# Tuning a minibinder against a bacterial potassium uptake protein

The target is a potassium uptake protein from Bacillota, possibly a single domain of the full protein. The site is a patch of strands and neighboring helices, where exposed hydrophobic side chains lie among charged and polar ones.

Target sequence: MQSKQYVVLGLGVFGSTITKTLSQFGCEVLAIDKDPECVQRVSEFATKAVIGDITDRQFLIDLGVEEFDVGVVAIGNHLEESLLGVLNLKEIGVPHIIAKAKNKQFKVVLEKIGADRVVRPEKEMGERVARSMLRKNITDLVEIDESYSIVEMKVPLAWVGHSLNGLDLRKNYGINILGLRDMKTHKLLLSIDPSYLIQNEDHFLMIAETDKIEKFDYLVEK

Starting minibinder, 85 residues: GEVFIPKSKFGSIELIVEGEHGRRALEMVKRVMELLNRGDRKSLEEARRVINELEEHYRKYGNKYDLITVYEARYYLKKAEEALQ

The starting binder makes most of its contacts through its third helix, which lies across target L30, K48, V50, F59 and L63. A loop near the binder's N-terminus reaches target S43 and I51.

Every structure here is a prediction, and every outcome rests on a computed interface score rather than a measurement. Each round makes one or two substitutions in the running best and is compared with it.

## Round 1: K9Q

Binder K9 sits in the N-terminal loop, against target S43. Glutamine keeps a long polar side chain but drops the charge. The variant is a poorer predicted binder, and the model cannot place it with confidence. The lysine's reach or charge may matter, though its one contact does little to explain the loss.

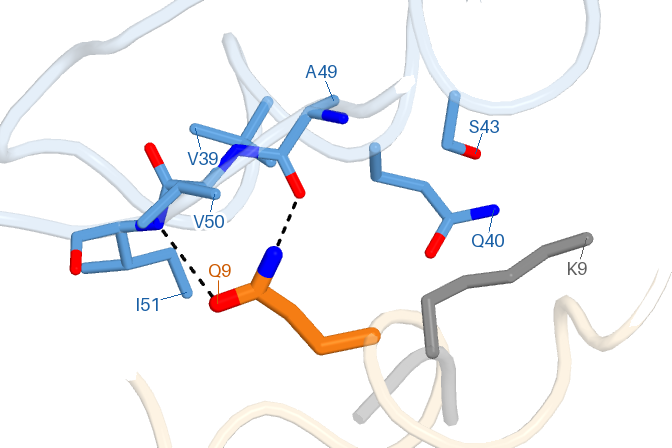
K9Q near target V39, Q40, S43 and I51, with the old side chain in gray, the new one in orange and target residues in blue. Only one of the repeated predictions is pictured each time, with dashes for its possible hydrogen bonds; the text counts only contacts that most of the models share.

## Round 2: Y65Q and Y71K

Both tyrosines belong to binder helix 3. Y65 hydrogen bonds to target E28 and rests against T47, while Y71 lies on target D62 and L63. The pair of substitutions is disfavored by the calculation, and no reliable docking emerges. Removing two rings may cost too much contact surface, but this round alone cannot apportion the loss.

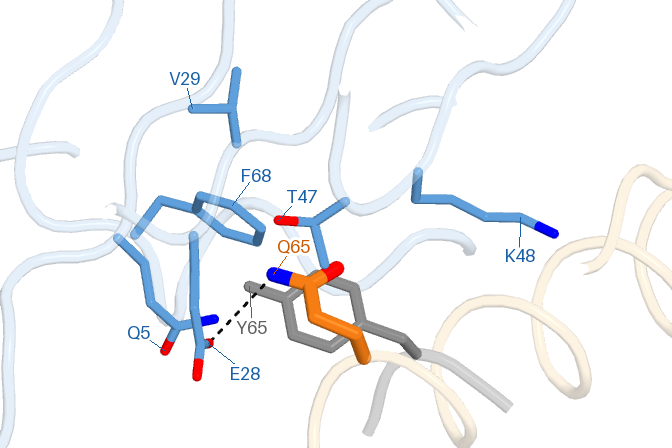
Y65Q beside target Q5, E28, T47 and K48.

## Round 3: V3I

V3, in the binder's first strand, has no consistent contact with the target. Adding one carbon to make isoleucine is predicted to be neutral. The new side chain also stays out of the interface, which probably explains the indifference. The starting design remains the running best.

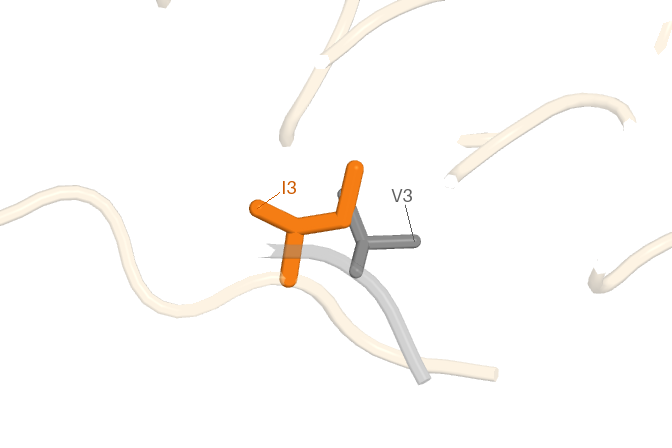
V3I, with no target residue close enough to draw.

## Round 4: Y71K

This time binder Y71, the ring lying on target D62 and L63, becomes lysine on its own. The result is far superior by the score, and it becomes the running best.

K71 keeps the contact with target L63, and the binder settles into a different position. Binder V3 now meets target Q40, while binder E14 touches target V39 and hydrogen bonds to S43. In exchange, binder K64 loses its salt bridge to target E67, and binder I68 leaves target L63.

A flexible, positive side chain plausibly suits the area around acidic D62, although no salt bridge appears, and the gain may come largely from the repositioning. In hindsight, Y65Q looks like the liability in round 2.

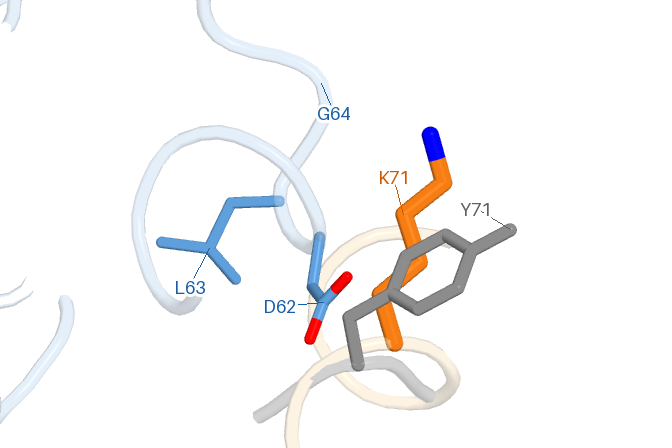
Y71K next to target D62, L63 and G64.

## Round 5: S12E

Binder S12, a loop residue, only grazes target I51. Glutamate adds length and a negative charge, and the change is predicted to be strongly deleterious.

E12 just brushes target Q40, and the binder moves again. Its I13 takes up target V39, Q40 and I51, while V3 loses Q40 and E14 loses V39 and S43. The cost seems to come from this rearrangement of the loop contacts, rather than from a direct clash.

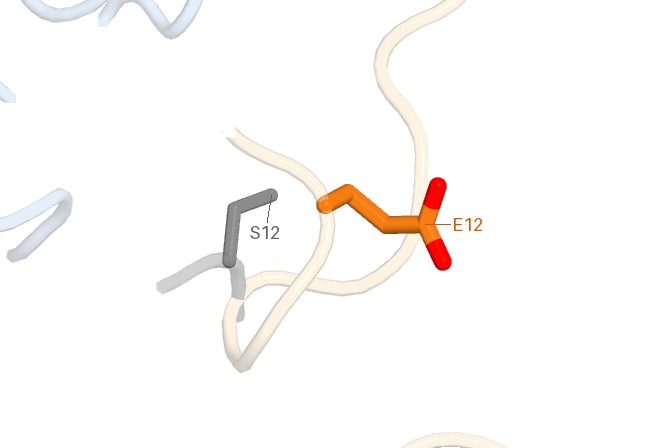
S12E with the old binder laid onto the new pose and no target residue near enough to draw.

## Round 6: I68L and E72K

In binder helix 3, I68 nestles against target L30 and K48, while E72 forms a salt bridge with that lysine and touches target V50. The double variant is a much poorer predicted binder, with no dependable placement. A positive charge facing K48 is an obvious suspect, but leucine's different branching could also spoil the fit.

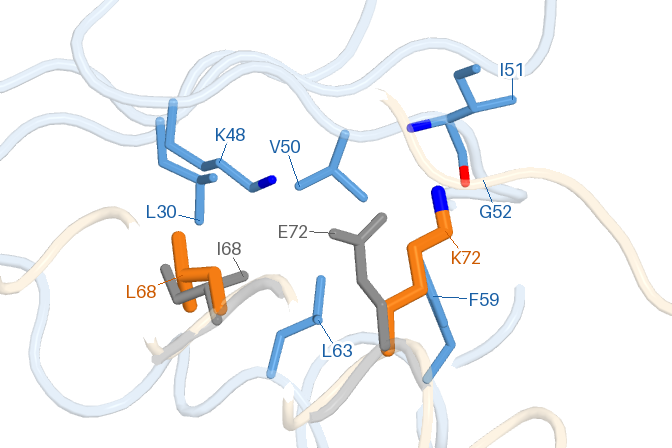
I68L and E72K, overlaid on the earlier design's pose, near target L30, K48 and V50.

## Round 7: E14K and K71M

Binder E14 lies against target V39 and I51, hydrogen bonds to S43 and makes a backbone hydrogen bond with K48. Binder K71 touches target L63. Reversing the first charge and removing the second is heavily disfavored by the calculation, and the model finds no convincing complex. Lysine may sit badly by V39 and I51, or methionine may be a poor match near D62; the two cannot be separated here.

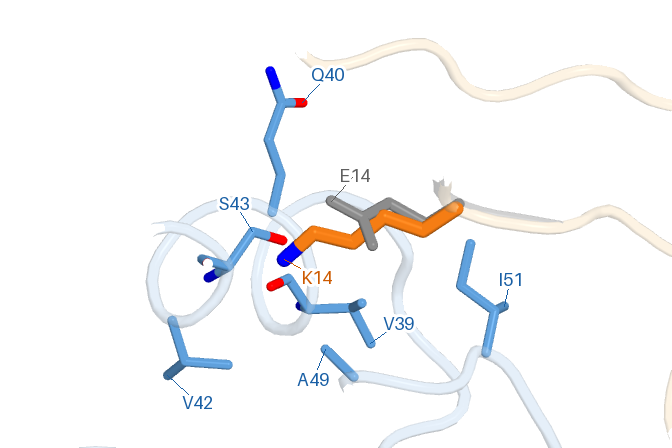
E14K, overlaid on the earlier design's pose, near target V39, S43 and I51.

## Round 8: E14Q

Binder E14, with its contacts to target V39, S43, K48 and I51, now becomes an amide of similar size. This variant is inferior by the score.

Q14 keeps the backbone bond to target K48 and hydrogen bonds to the backbone of S43 and A46, but leaves V39 and I51. Binder V3, I16 and K71 lose their contacts with target Q40, S43 and L63, respectively, although binder K64 regains its salt bridge to target E67. The new polar bonds apparently fail to repay the lost packing.

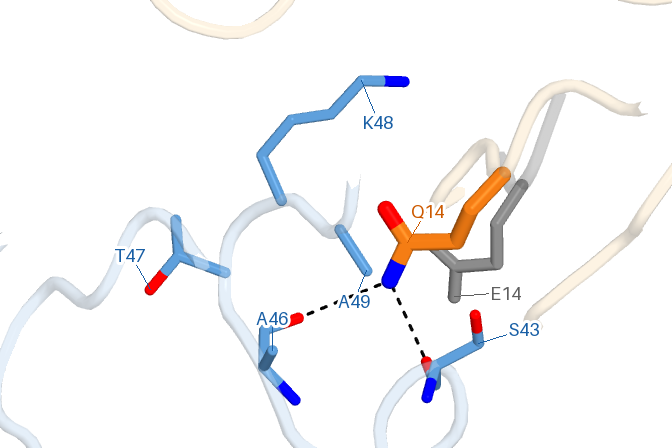
Q14 of the E14Q variant near target S43, A46 and K48, with the old binder laid onto the new pose.

## Round 9: V3M and E72D

Binder V3 rests on target Q40, and binder E72 pairs with target K48 while touching V50. One side chain grows longer and the other shorter. The calculation strongly disfavors the combination and leaves its position uncertain. Aspartate keeps the charge but may lack the reach to cover V50, and methionine could crowd Q40. Either might be responsible.

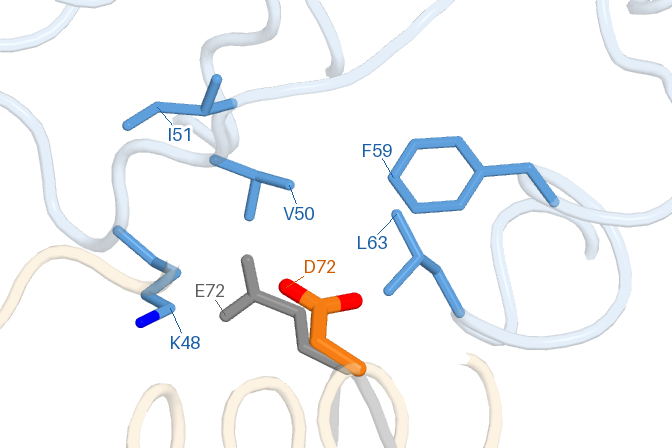
E72D, overlaid on the earlier design's pose, near target K48 and V50.

## Round 10: I5T and Y65L

Binder I5, in the N-terminal loop, lightly touches target P36, Q40 and I51. Binder Y65 hydrogen bonds to target E28 and now lies against T47, K48 and F68 too. Together, the substitutions give a poorer predicted binder.

L65 keeps those neighbors and adds target V29, but cannot make the hydrogen bond. T5 drops out of the interface and binder V3 loses target Q40, while binder K64 gains a contact with target Q5. Both the missing hydroxyl and the loosened N-terminal contacts could contribute.

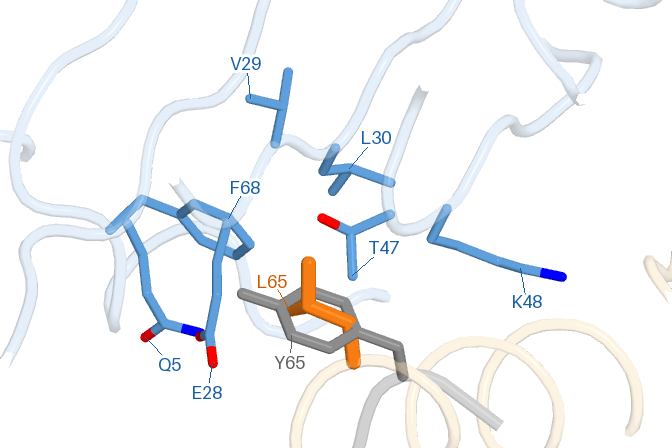
Y65L among target E28, V29, T47, K48 and F68.

## Round 11: Y65F and K71F

Phenylalanine replaces both binder Y65, the hydrogen bond partner of target E28, and binder K71, which touches target L63. The pair is far inferior by the score, and no trustworthy arrangement is found. Position 65 loses its hydroxyl and position 71 regains a ring. Earlier rounds make both plausible liabilities, but neither is isolated.

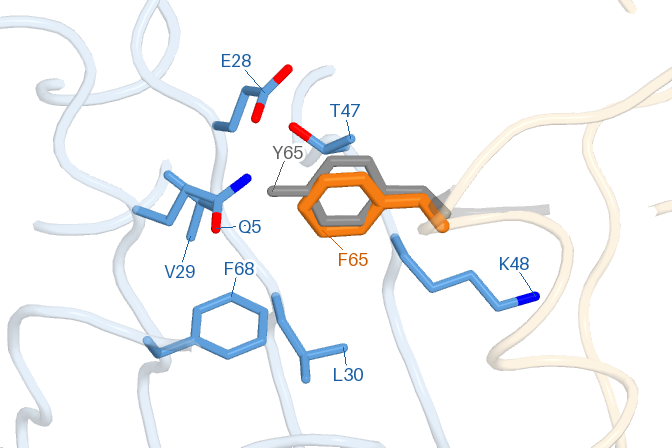
Y65F beside target Q5, E28, T47 and K48.

## Round 12: S12D and I16R

Binder S12 skims target I51, and I16, in the binder's second strand, leans on target S43. Putting charges at both positions is predicted to be highly deleterious.

Neither new side chain holds a contact, and the binder is displaced. Its K71 gains target D62, but V3 and E14 lose the same contacts as in round 5. This side of the interface seems easy to dislodge, whichever substitution is the trigger.

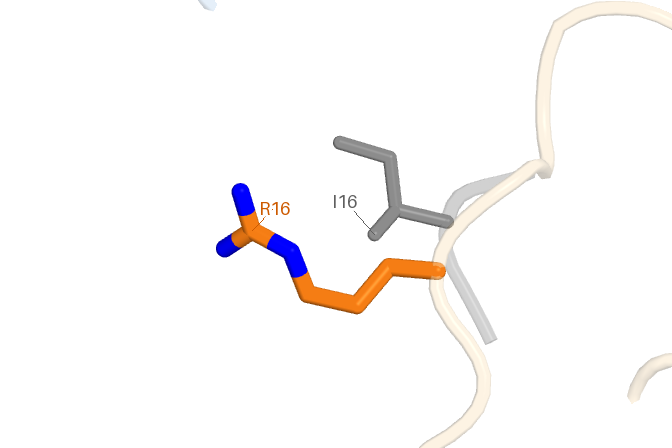
I16R with the old binder laid onto the new pose and no target residue within drawing range.

## Round 13: I68F

Binder I68, seated against target L30 and K48, becomes a larger aromatic residue. The variant is a much poorer predicted binder, and the model cannot settle on how it docks. Because this is a single substitution, the loss belongs to position 68. The space probably fits isoleucine's compact shape too closely to admit a ring.

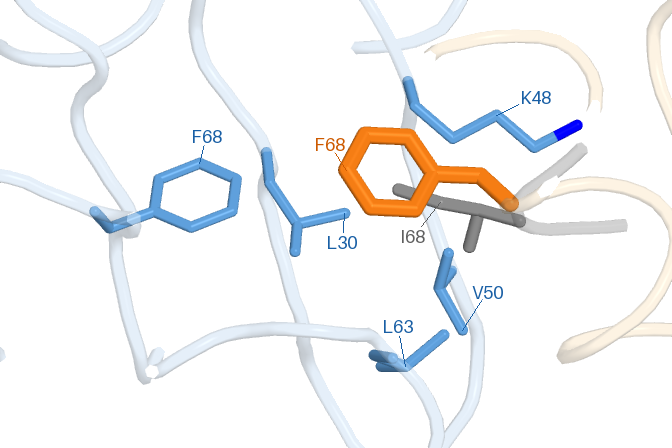
I68F facing target L30, K48, V50 and L63.

## Round 14: Y75P

In the running best, binder Y75 hydrogen bonds to target D56 and lies against F59 and D62. Proline here is strongly disfavored by the calculation, with no credible bound structure. It removes the ring and hydroxyl, and it lacks the backbone NH that a helix needs. Lost contacts and a distorted helix 3 are both likely costs.

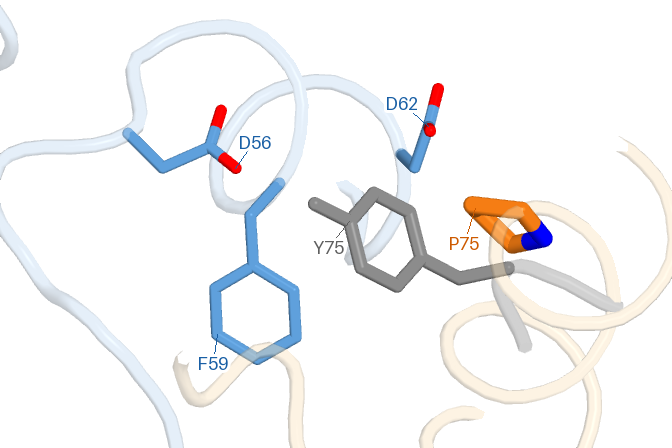
Y75P, overlaid on the earlier design's pose, near target D56, F59 and D62.

## Round 15: I5V and E14L

Binder I5 sits at the fringe of target P36, Q40 and I51. Binder E14 touches target V39 and I51 and hydrogen bonds to S43 and the K48 region through a backbone contact. With both substitutions, the design is a much better predicted binder and takes over as the running best.

L14 fits against target V39, Q40, S43 and I51 without the old hydrogen bonds, while V5 still only grazes Q40 and I51. Binder K71 gains target D62, and binder E72 loses its salt bridge to target K48.

Leucine probably covers the hydrophobic V39 and I51 without the cost of burying a charge. That fits round 8, where glutamine left this patch, although a contribution from I5V cannot be excluded.

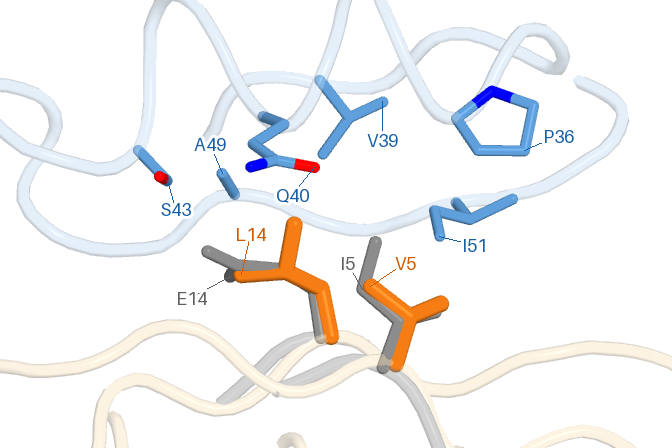
E14L and I5V near target P36, V39, Q40, S43 and I51.

## Round 16: S12E

Binder S12 still only brushes target I51, and glutamate is tried again in the new background. The substitution is predicted to be neutral and is not kept. E12 lies against I51, with no rearrangement like that of round 5. Perhaps L14 anchors the loop more firmly, or replacing E14 has removed a nearby repelling charge.

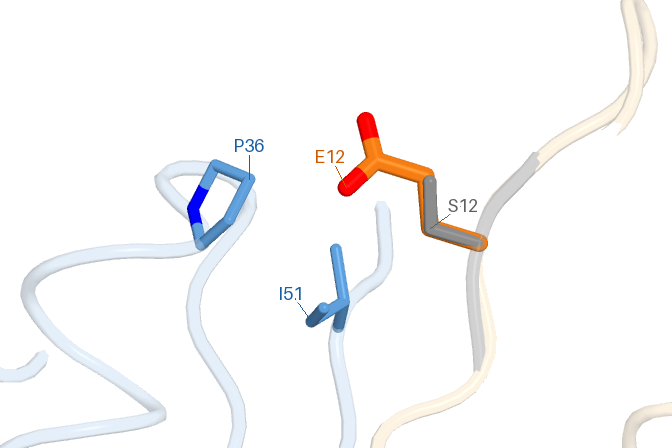
S12E beside target P36 and I51.

## Round 17: V3I and N52D

Binder V3 touches target Q40, while N52, in binder helix 2, has no regular target contact. The variant is essentially level with the running best by the score, so neither change is carried forward. I3 keeps Q40 and D52 stays out of the interface. The salt bridge from binder E72 to target K48 returns without evident benefit, suggesting that it is not decisive here.

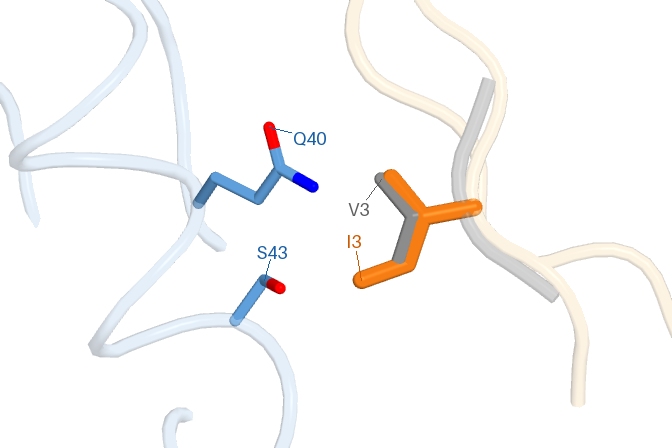
V3I near target Q40 and S43.

## The final design and what the target wants

The best design overall comes from round 15 and carries I5V, E14L and Y71K. It is far superior to the start by the score, and its interface is predicted with confidence.

Final sequence: GEVFVPKSKFGSILLIVEGEHGRRALEMVKRVMELLNRGDRKSLEEARRVINELEEHYRKYGNKYDLITVKEARYYLKKAEEALQ

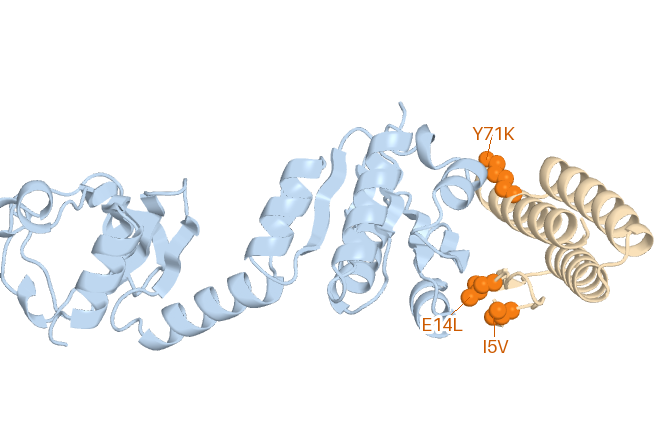
The final complex, with the target in pale blue, the binder in pale orange and side chains that differ from the start as orange spheres.

The predictions favor a binder that holds two neighboring areas at once. At target V39 and I51, they favor a hydrophobic side chain such as leucine at binder position 14, flanked by V3 on target Q40 and I16 on target S43.

Along binder helix 3, they favor compact isoleucine at 68 against target L30 and K48, and lysine over tyrosine at 71 beside target D62 and L63. Binder Y65 hydrogen bonds to target Q5 and E28, Y75 spans target D56, F59 and D62, and E72 covers target V50. Every variant altering one of these three scores lower, though positions 65 and 72 are never changed alone. Polar contacts complete the modelled interface: binder K64 and K78 form salt bridges with target E28 and D62, while binder T69 and Y76 hydrogen bond to target K48 and the backbone of I51.

The calculations argue against a ring at binder position 68, proline at 75 and glutamine at 9 or 14. They also suggest caution with charges at 12 and 16, since the cost of glutamate at 12 depends on the rest of the binder. Above all, they favor keeping the target's hydrophobic patches covered, even at the price of a hydrogen bond or salt bridge.